Q: What is the target, and where does the binder sit?

A: It is a DUF2218 domain-containing protein from Burkholderia. The binder, a nanobody, is modelled against a mostly helical surface bordered by loops.

Q: Here is the target: MTARTMPNAQPAPFVSTAELTLPQADRVLFKLCKHYAIKVPVVFDEHRATVDFPYGVCRMLRTDDQLSLRCEADAADKLAQIQYVMDEHLALMSRNRQLVVEWQRA

And here is the starting nanobody: QVQLVESGGGLVQAGGSLRLSCAASGFSVDDAAMAWFRRAPGKEREFVAYIVPFGGVTEYTDSVKGRFTISRDHAKNTVSLQMNSLRPEDTAVYYCAKGEPGGRRSYDYWGQGTRVTVSA

A model of the two together, with the target as the first chain:
Amino acid sequence: MTARTMPNAQPAPFVSTAELTLPQADRVLFKLCKHYAIKVPVVFDEHRATVDFPYGVCRMLRTDDQLSLRCEADAADKLAQIQYVMDEHLALMSRNRQLVVEWQRA
Amino acid sequence: QVQLVESGGGLVQAGGSLRLSCAASGFSVDDAAMAWFRRAPGKEREFVAYIVPFGGVTEYTDSVKGRFTISRDHAKNTVSLQMNSLRPEDTAVYYCAKGEPGGRRSYDYWGQGTRVTVSA
């Protein structure tokens, strides 16, 4: 085995996803990534983002005003923590305090 | 056990500044939404400032925008409220609150409060 950093890495066992339609999702994605990048590694462009939280990983994909989210963690409480963080940021960044993110467990 | 202890209140003249501190134990201040509320004599508790869990995004009630700043210090596990250009109407007991995970703008733990008095 080459000294691989990835091959036997399995997906974290706890996964949740959500789909959102947001006005100006391109701006929401950009603001979100810029704010997270202050504290954690973020790789992003106009359409995709990966955020490496200490709790786990959140991946985002934007198509027009639709934003797809996929969060992964190695424990249920860590996954819930990522969801909580995302819920609060998305509500503020979209200027919609009534925003409800419907997370689906995989 | 979760505990929140506010400090830094006192008497200050209008136009002055105070920095309130909220020392947290039993959780990391980065992991929860944190907020400041205040209660003026004879009034209900009102929202003052909010900071998102794990981030720097903030929100303020209109009457304090541009004058108050909420922030965290991860190393000290504290949340602060820097209050500048204080006015007599800012006189209140100020409370630190921890957001409840899974709830939107609901808070499960509160401090005992610190009194701020702003004299004319």

How should I read the comparisons?

A: All structures and binding effects here are computed predictions, not experimental measurements. Each variant is compared with the reference, the best design so far. Numbering runs sequentially along each chain, without an antibody scheme, and substitutions are always in the binder.

Q: So if I introduce Arg104→Asn in CDR3, does binding go down?

A: No, predicted binding goes up, making this the reference. Arginine forms a salt bridge with target Glu88 and a hydrogen bond to the backbone of target Leu99, whereas asparagine only grazes target Leu99 and Val100. These contacts do not explain the gain.

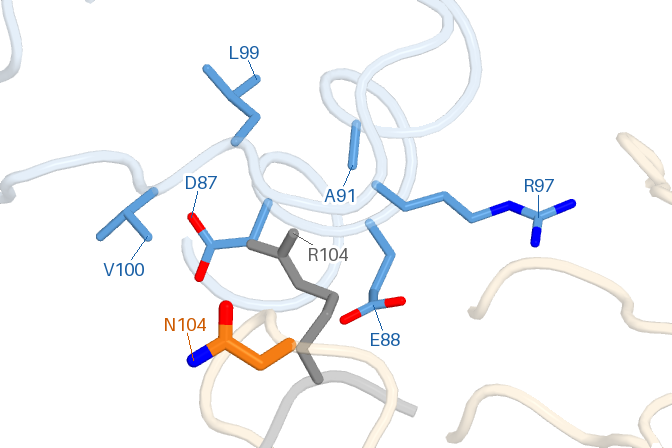
Arg104→Asn, with the old side chain gray, the new one orange, and target residues including Glu88, Leu99 and Val100 blue. Here and below, any dashes link polar atoms that lie close in one sampled model; a bond that most other predictions lack is treated as absent in the text.

Q: Do Ala33→Ile and Glu100→Val together improve, impair or maintain binding?

A: They likely impair it severely. In the reference, the Ala33 backbone in CDR1 hydrogen-bonds to target Tyr84, which binder Glu100 brushes. The variant cannot be placed reliably, and neither substitution can be blamed individually.

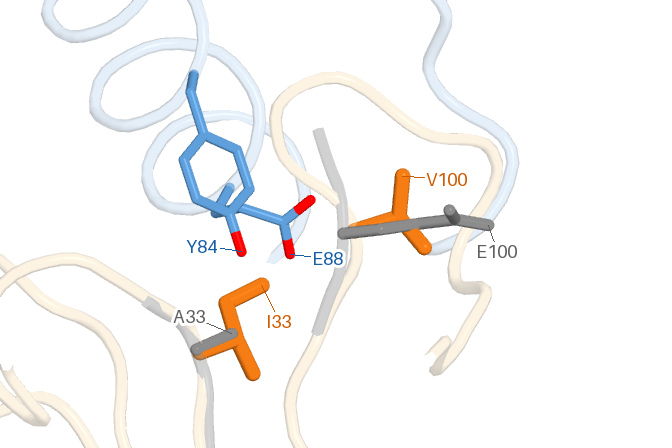
Ala33→Ile and Glu100→Val, overlaid on the reference pose near target Tyr84 and Glu88.

Q: How does Arg105→Gly compare with the reference in affinity?

A: It is predicted to fall short. This CDR3 arginine lies near the like-charged target Arg97, while glycine makes no lasting contact. Removing repulsion ought to help, so perhaps the added loop flexibility costs more.

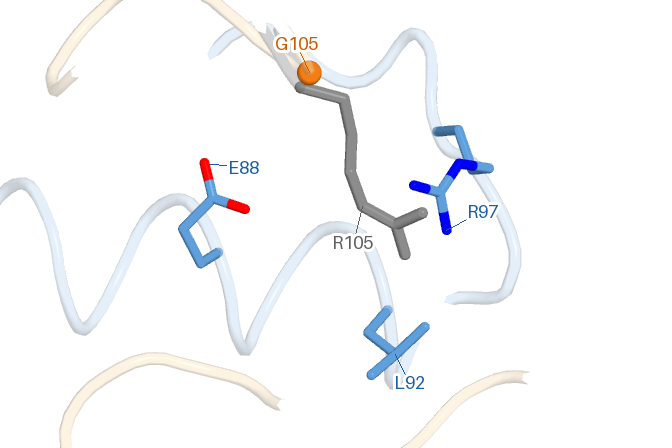
Arg105→Gly near target Glu88, Leu92 and Arg97.

Q: Does Tyr50→Asp with Glu59→Thr in CDR2 compromise recognition?

A: Yes, modelled recognition suffers. Tyr50 hydrogen-bonds to target Glu88 and rests against target Leu92; aspartate does neither. Thr59 trades a salt bridge with target Arg97 for a faint touch on Leu92. Either loss could be responsible.

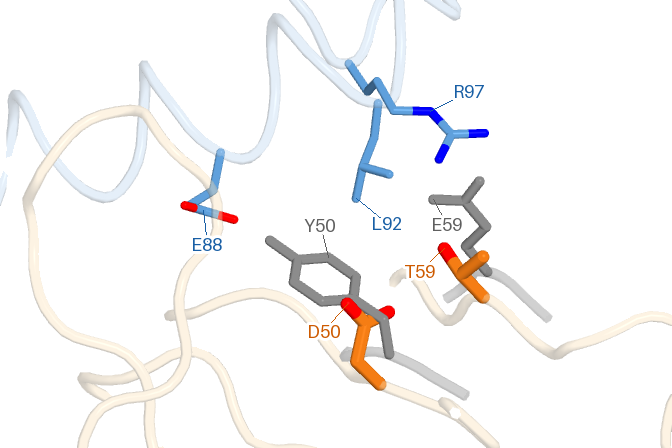
Tyr50→Asp and Glu59→Thr near target Glu88, Leu92 and Arg97.

Q: If I introduce Val57→Trp, does binding drop?

A: No, it is expected to hold steady, and the reference keeps valine. Both side chains lie against target His35, Leu92 and Met93, so the larger ring gives CDR2 no new partner.

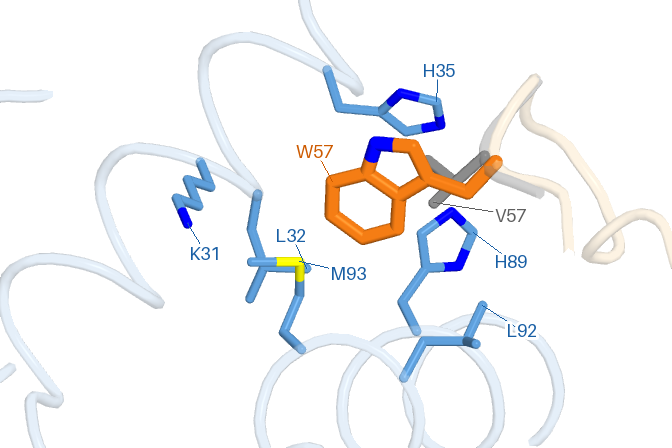
Val57→Trp beside target His35, Leu92 and Met93.

Q: What is your estimate for Ala32→Phe in CDR1?

A: It likely improves binding, and it joins the reference. Alanine scarcely reaches target Tyr84, whereas phenylalanine packs against it. Covering more of that aromatic ring plausibly accounts for the gain.

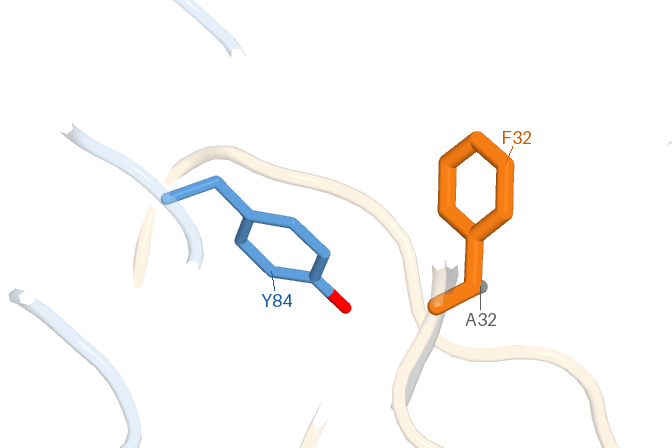
Ala32→Phe beside target Tyr84.

Q: How does Asn104→Arg compare with this reference?

A: Its predicted affinity falls short, so asparagine stays. Asparagine skims target Arg97 and Gln98, while arginine leans on target Val100 without regaining its earlier salt bridge. Closer contact alone does not seem to help.

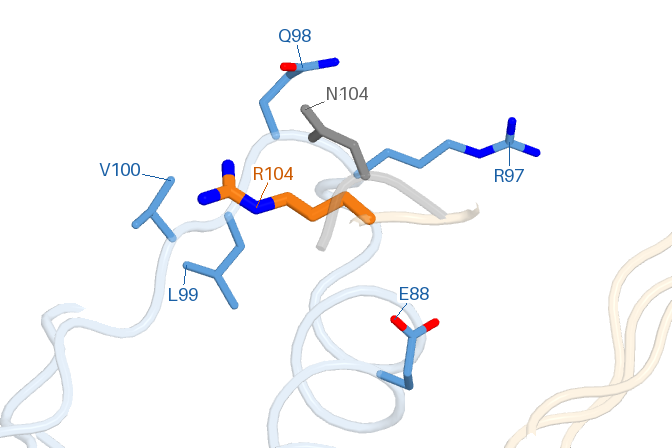
Asn104→Arg near target Arg97, Gln98 and Val100.

Q: Does Phe54→Leu in CDR2 compromise recognition?

A: No, computed recognition is essentially unaffected, and the reference stands. Phenylalanine contacts target Lys39, Val40, Phe53, Pro54, Tyr55 and Val85; leucine keeps only Phe53 and Val85. New contacts may compensate: binder Val52 and Glu59 meet target Leu92, and the binder's Pro53 backbone hydrogen-bonds to target His89.

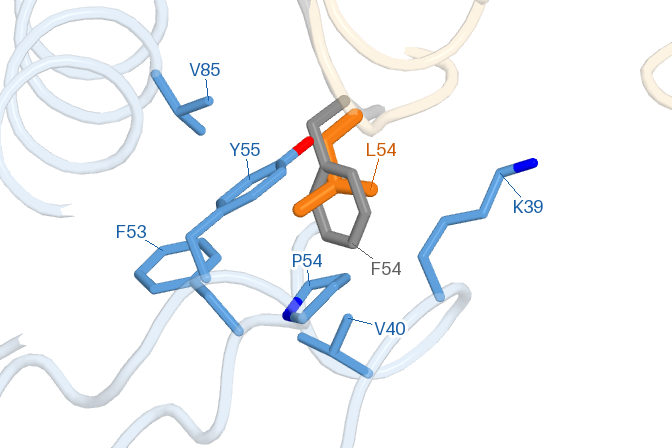
Phe54→Leu among target Val40, Phe53, Tyr55 and Val85.

Q: With Gly56→Asp, does binding go down?

A: No, it holds steady in the prediction, so glycine remains. Glycine has no stable contact, and aspartate only brushes target Lys39, apparently too loosely for their opposite charges to matter.

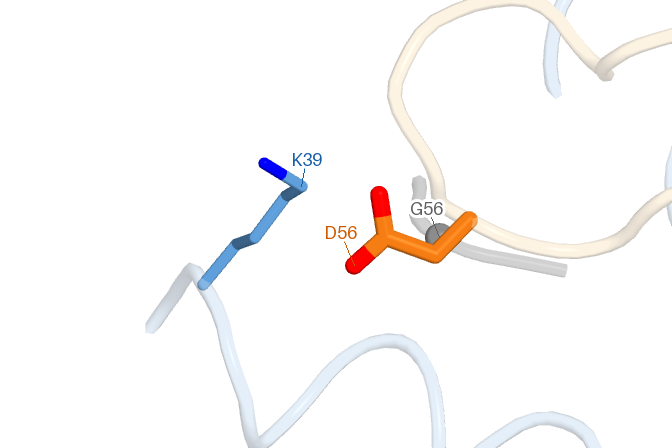
Gly56→Asp near target Lys39.

Q: Would combining Asp31→Pro, Phe54→Leu and Asn104→Arg improve, impair or maintain binding?

A: It likely impairs binding greatly, and no dependable pose emerges. Asp31 in CDR1 normally packs against and hydrogen-bonds to target Tyr55, with a backbone hydrogen bond to target Gln81. Proline lacks both a polar side chain and a backbone NH, making it a suspect, but this variant does not isolate it.

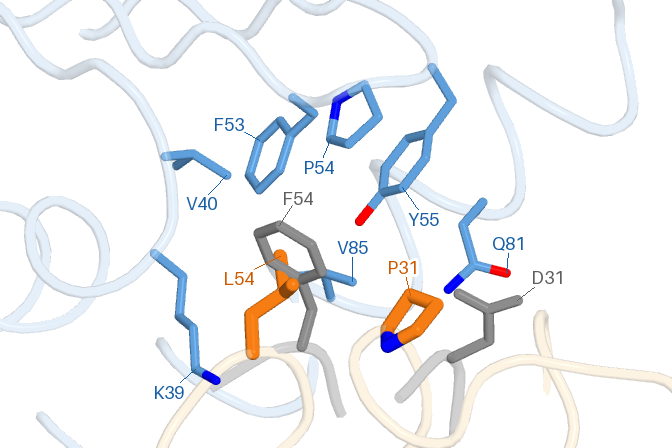
Phe54→Leu and Asp31→Pro near target Phe53, Tyr55, Gln81 and Val85.

Q: How does Pro53→Leu compare in affinity?

A: It is predicted to match the reference closely and is not retained. Either residue sits against target Tyr84, Val85 and Glu88. Elsewhere, added packing on target Leu92 and Tyr36 may offset a lost hydrogen bond to target Tyr55 and lost contact with target Met93.

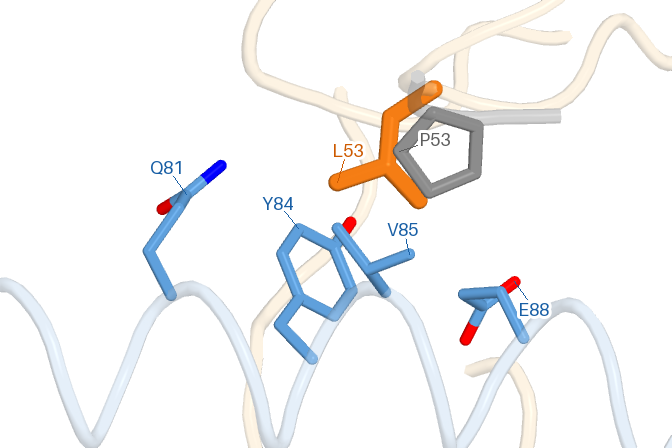
Pro53→Leu beside target Tyr84, Val85 and Glu88.

Q: Does Asp31→Val compromise recognition?

A: Yes, predicted recognition is badly compromised, with no trustworthy placement of the binder. Valine cannot reproduce aspartate's hydrogen bond to target Tyr55. Yet Pro53→Leu loses that bond harmlessly, so aspartate's shape, charge or support of the backbone bond to target Gln81 probably matters too.

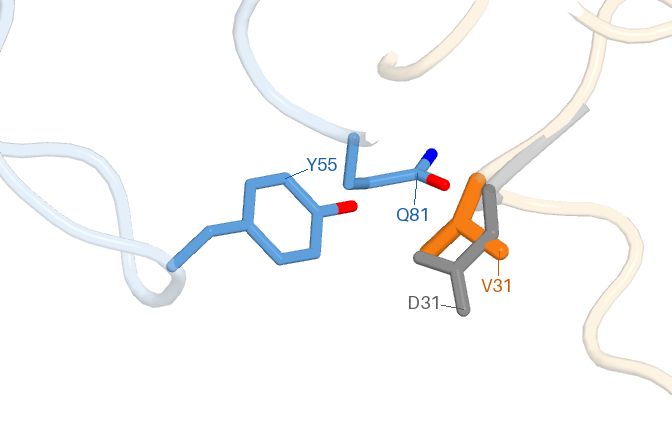
Asp31→Val, overlaid on the reference pose near target Tyr55 and Gln81.

Q: If I introduce Pro101→Leu in CDR3, does binding fall?

A: No, modelled binding stays level, leaving the reference unchanged. Leucine keeps proline's contact with target Tyr84 and adds target Gln81. Backbone hydrogen bonds to target His89 and Glu88 appear, but binder Tyr50 leaves target Leu92, perhaps cancelling the benefit.

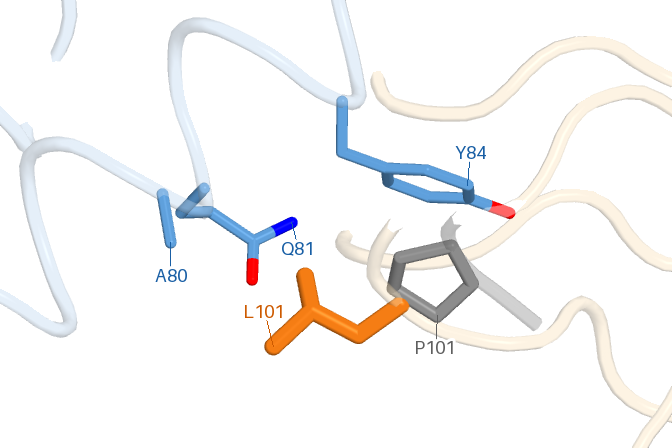
Pro101→Leu near target Ala80, Gln81 and Tyr84.

Q: What would you estimate for Val57→Tyr?

A: It likely impairs binding. Tyrosine keeps valine's partners, target His35, Leu92 and Met93, and CDR2 gains backbone hydrogen bonds to target His35 and His89. The contacts leave the decline unexplained, as does size, since tryptophan is tolerated.

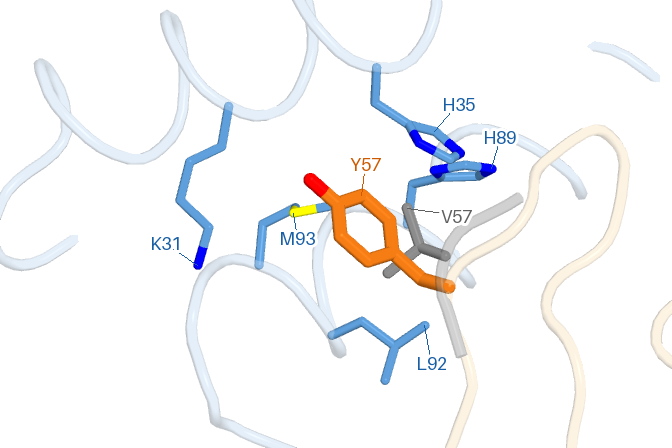
Val57→Tyr beside target His35, His89, Leu92 and Met93.

Q: How does Arg105→Asp measure up to the reference?

A: Its computed affinity is lower, although the like-charge pairing with target Arg97 becomes a salt bridge. Since glycine also does worse, arginine may contribute something these contacts miss, such as support for the loop's shape.

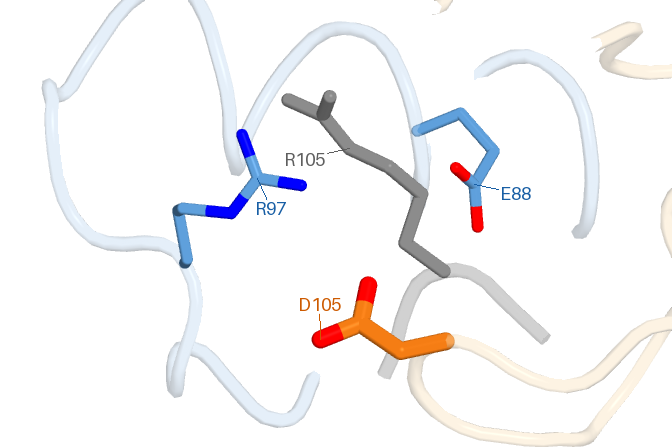
Arg105→Asp near target Glu88 and Arg97.

Q: Do Tyr50→Lys, Pro101→Val and Asn104→Tyr together compromise recognition?

A: Yes, it is predicted to deteriorate sharply, and no reliable pose results. The substitutions alter residues facing target Glu88, Leu92, Tyr84 and Arg97 at once. Losing binder Tyr50 may contribute, but the effects cannot be separated.

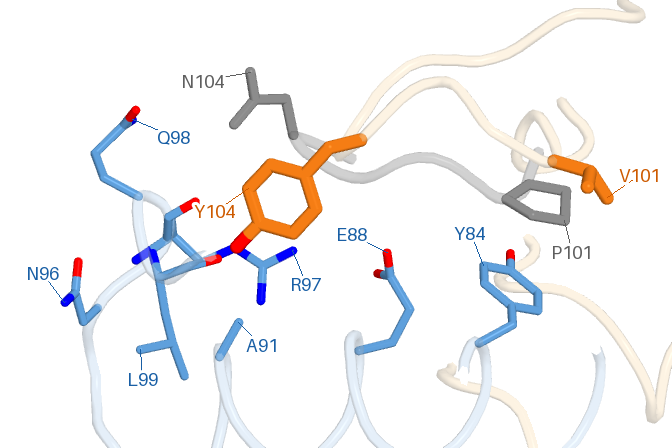
Asn104→Tyr and Pro101→Val, overlaid on the reference pose near target Tyr84, Glu88 and Arg97.

Q: If I pair Phe32→Met with Pro101→Val, does binding go down?

A: No, it is expected to rise, and both enter the reference. Both positions keep their packing against target Tyr84, valine also reaches target Ala80, and binder Arg105 gains a backbone hydrogen bond to target Glu88. The nonpolar pair may fit this helix more snugly, though neither earns the credit alone.

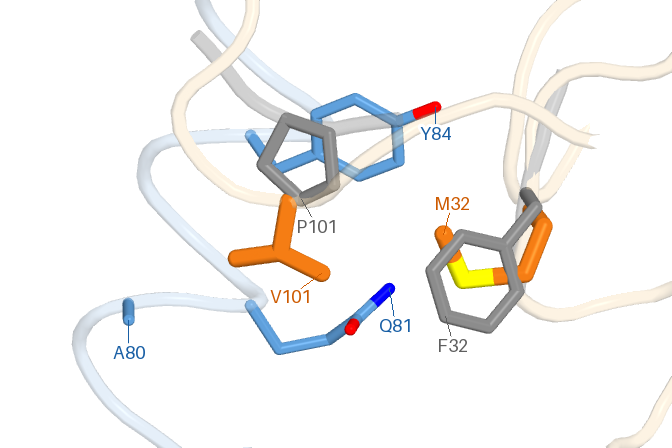
Phe32→Met and Pro101→Val beside target Ala80, Gln81 and Tyr84.

Q: Do Phe54→Leu, Gly56→Asp and Asn104→Arg together improve, impair or maintain binding?

A: They likely improve it, and all are carried forward. Leucine's packing again narrows to target Phe53 and Val85, but its backbone hydrogen-bonds to target His89. Aspartate forms a salt bridge with target Lys39 where glycine offers nothing. Arginine exchanges asparagine's hydrogen bond to the target's Leu99 backbone for one to its Val101 backbone, and rests on target Val100. None helps singly in the earlier reference, so the gain seems to depend on their combination or the changed background.

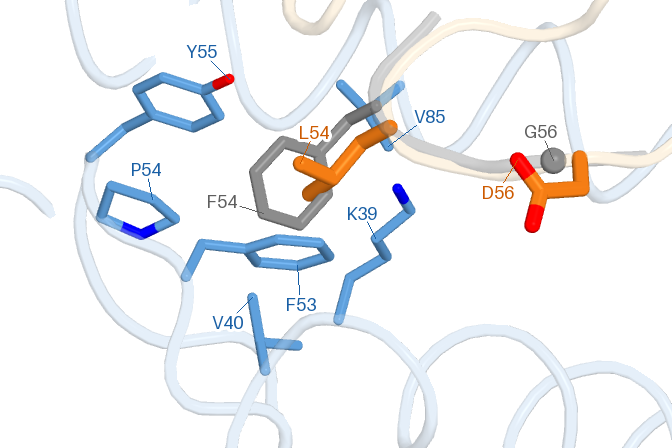
Phe54→Leu and Gly56→Asp near target Lys39, Phe53 and Val85.

Q: How does Ala33→Thr compare in affinity?

A: It falls short in the prediction. Threonine keeps the backbone hydrogen bond to target Tyr84 and adds a hydrogen bond to target Glu88. However, binder Tyr50 loses its own bond to that glutamate, and binder Val52 leaves target Leu92. The new hydroxyl may displace a better partner.

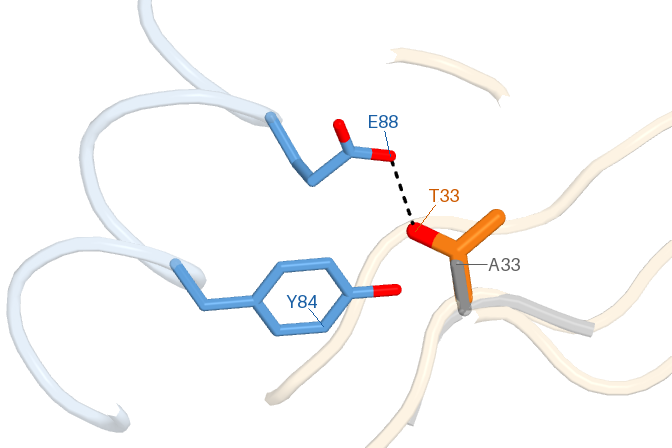
Ala33→Thr beside target Tyr84 and Glu88.

Q: Which design comes out best overall?

A: The one carrying Ala32→Met, Phe54→Leu, Gly56→Asp and Pro101→Val, with Arg104 restored. It is predicted to bind far better than the start, with a confidently modelled interface.

Its sequence is: QVQLVESGGGLVQAGGSLRLSCAASGFSVDDMAMAWFRRAPGKEREFVAYIVPLGDVTEYTDSVKGRFTISRDHAKNTVSLQMNSLRPEDTAVYYCAKGEVGGRRSYDYWGQGTRVTVSA

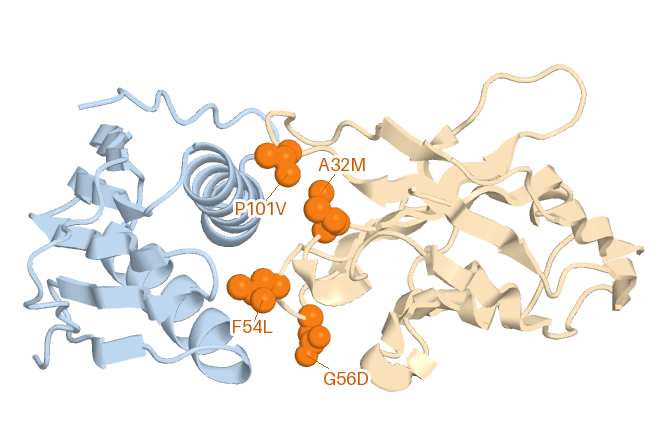
The final complex, with the target pale blue, the binder pale orange and side chains that differ from the start as orange spheres.

Q: What does this target want from a binder?

A: The predictions favor nonpolar cover for its helical surface. Binder Met32 and Val101 lie against target Tyr84, while binder Val52, Pro53, Leu54 and Val57 cover the patch around target Val85 and Leu92. Polar partners complete the fit: binder Asp31 with target Tyr55, binder Tyr50 with target Glu88, and the binder's acidic Asp56 and Glu59 with target Lys39 and Arg97.

They also favor a small alanine at binder position 33 and arginine at 105, while the preference at 104 depends on context. They disfavor valine at 31, tyrosine at 57 and the combinations that replace Asp31 or Tyr50. Extra bulk, hydrogen bonds or salt bridges do not by themselves ensure better predicted binding.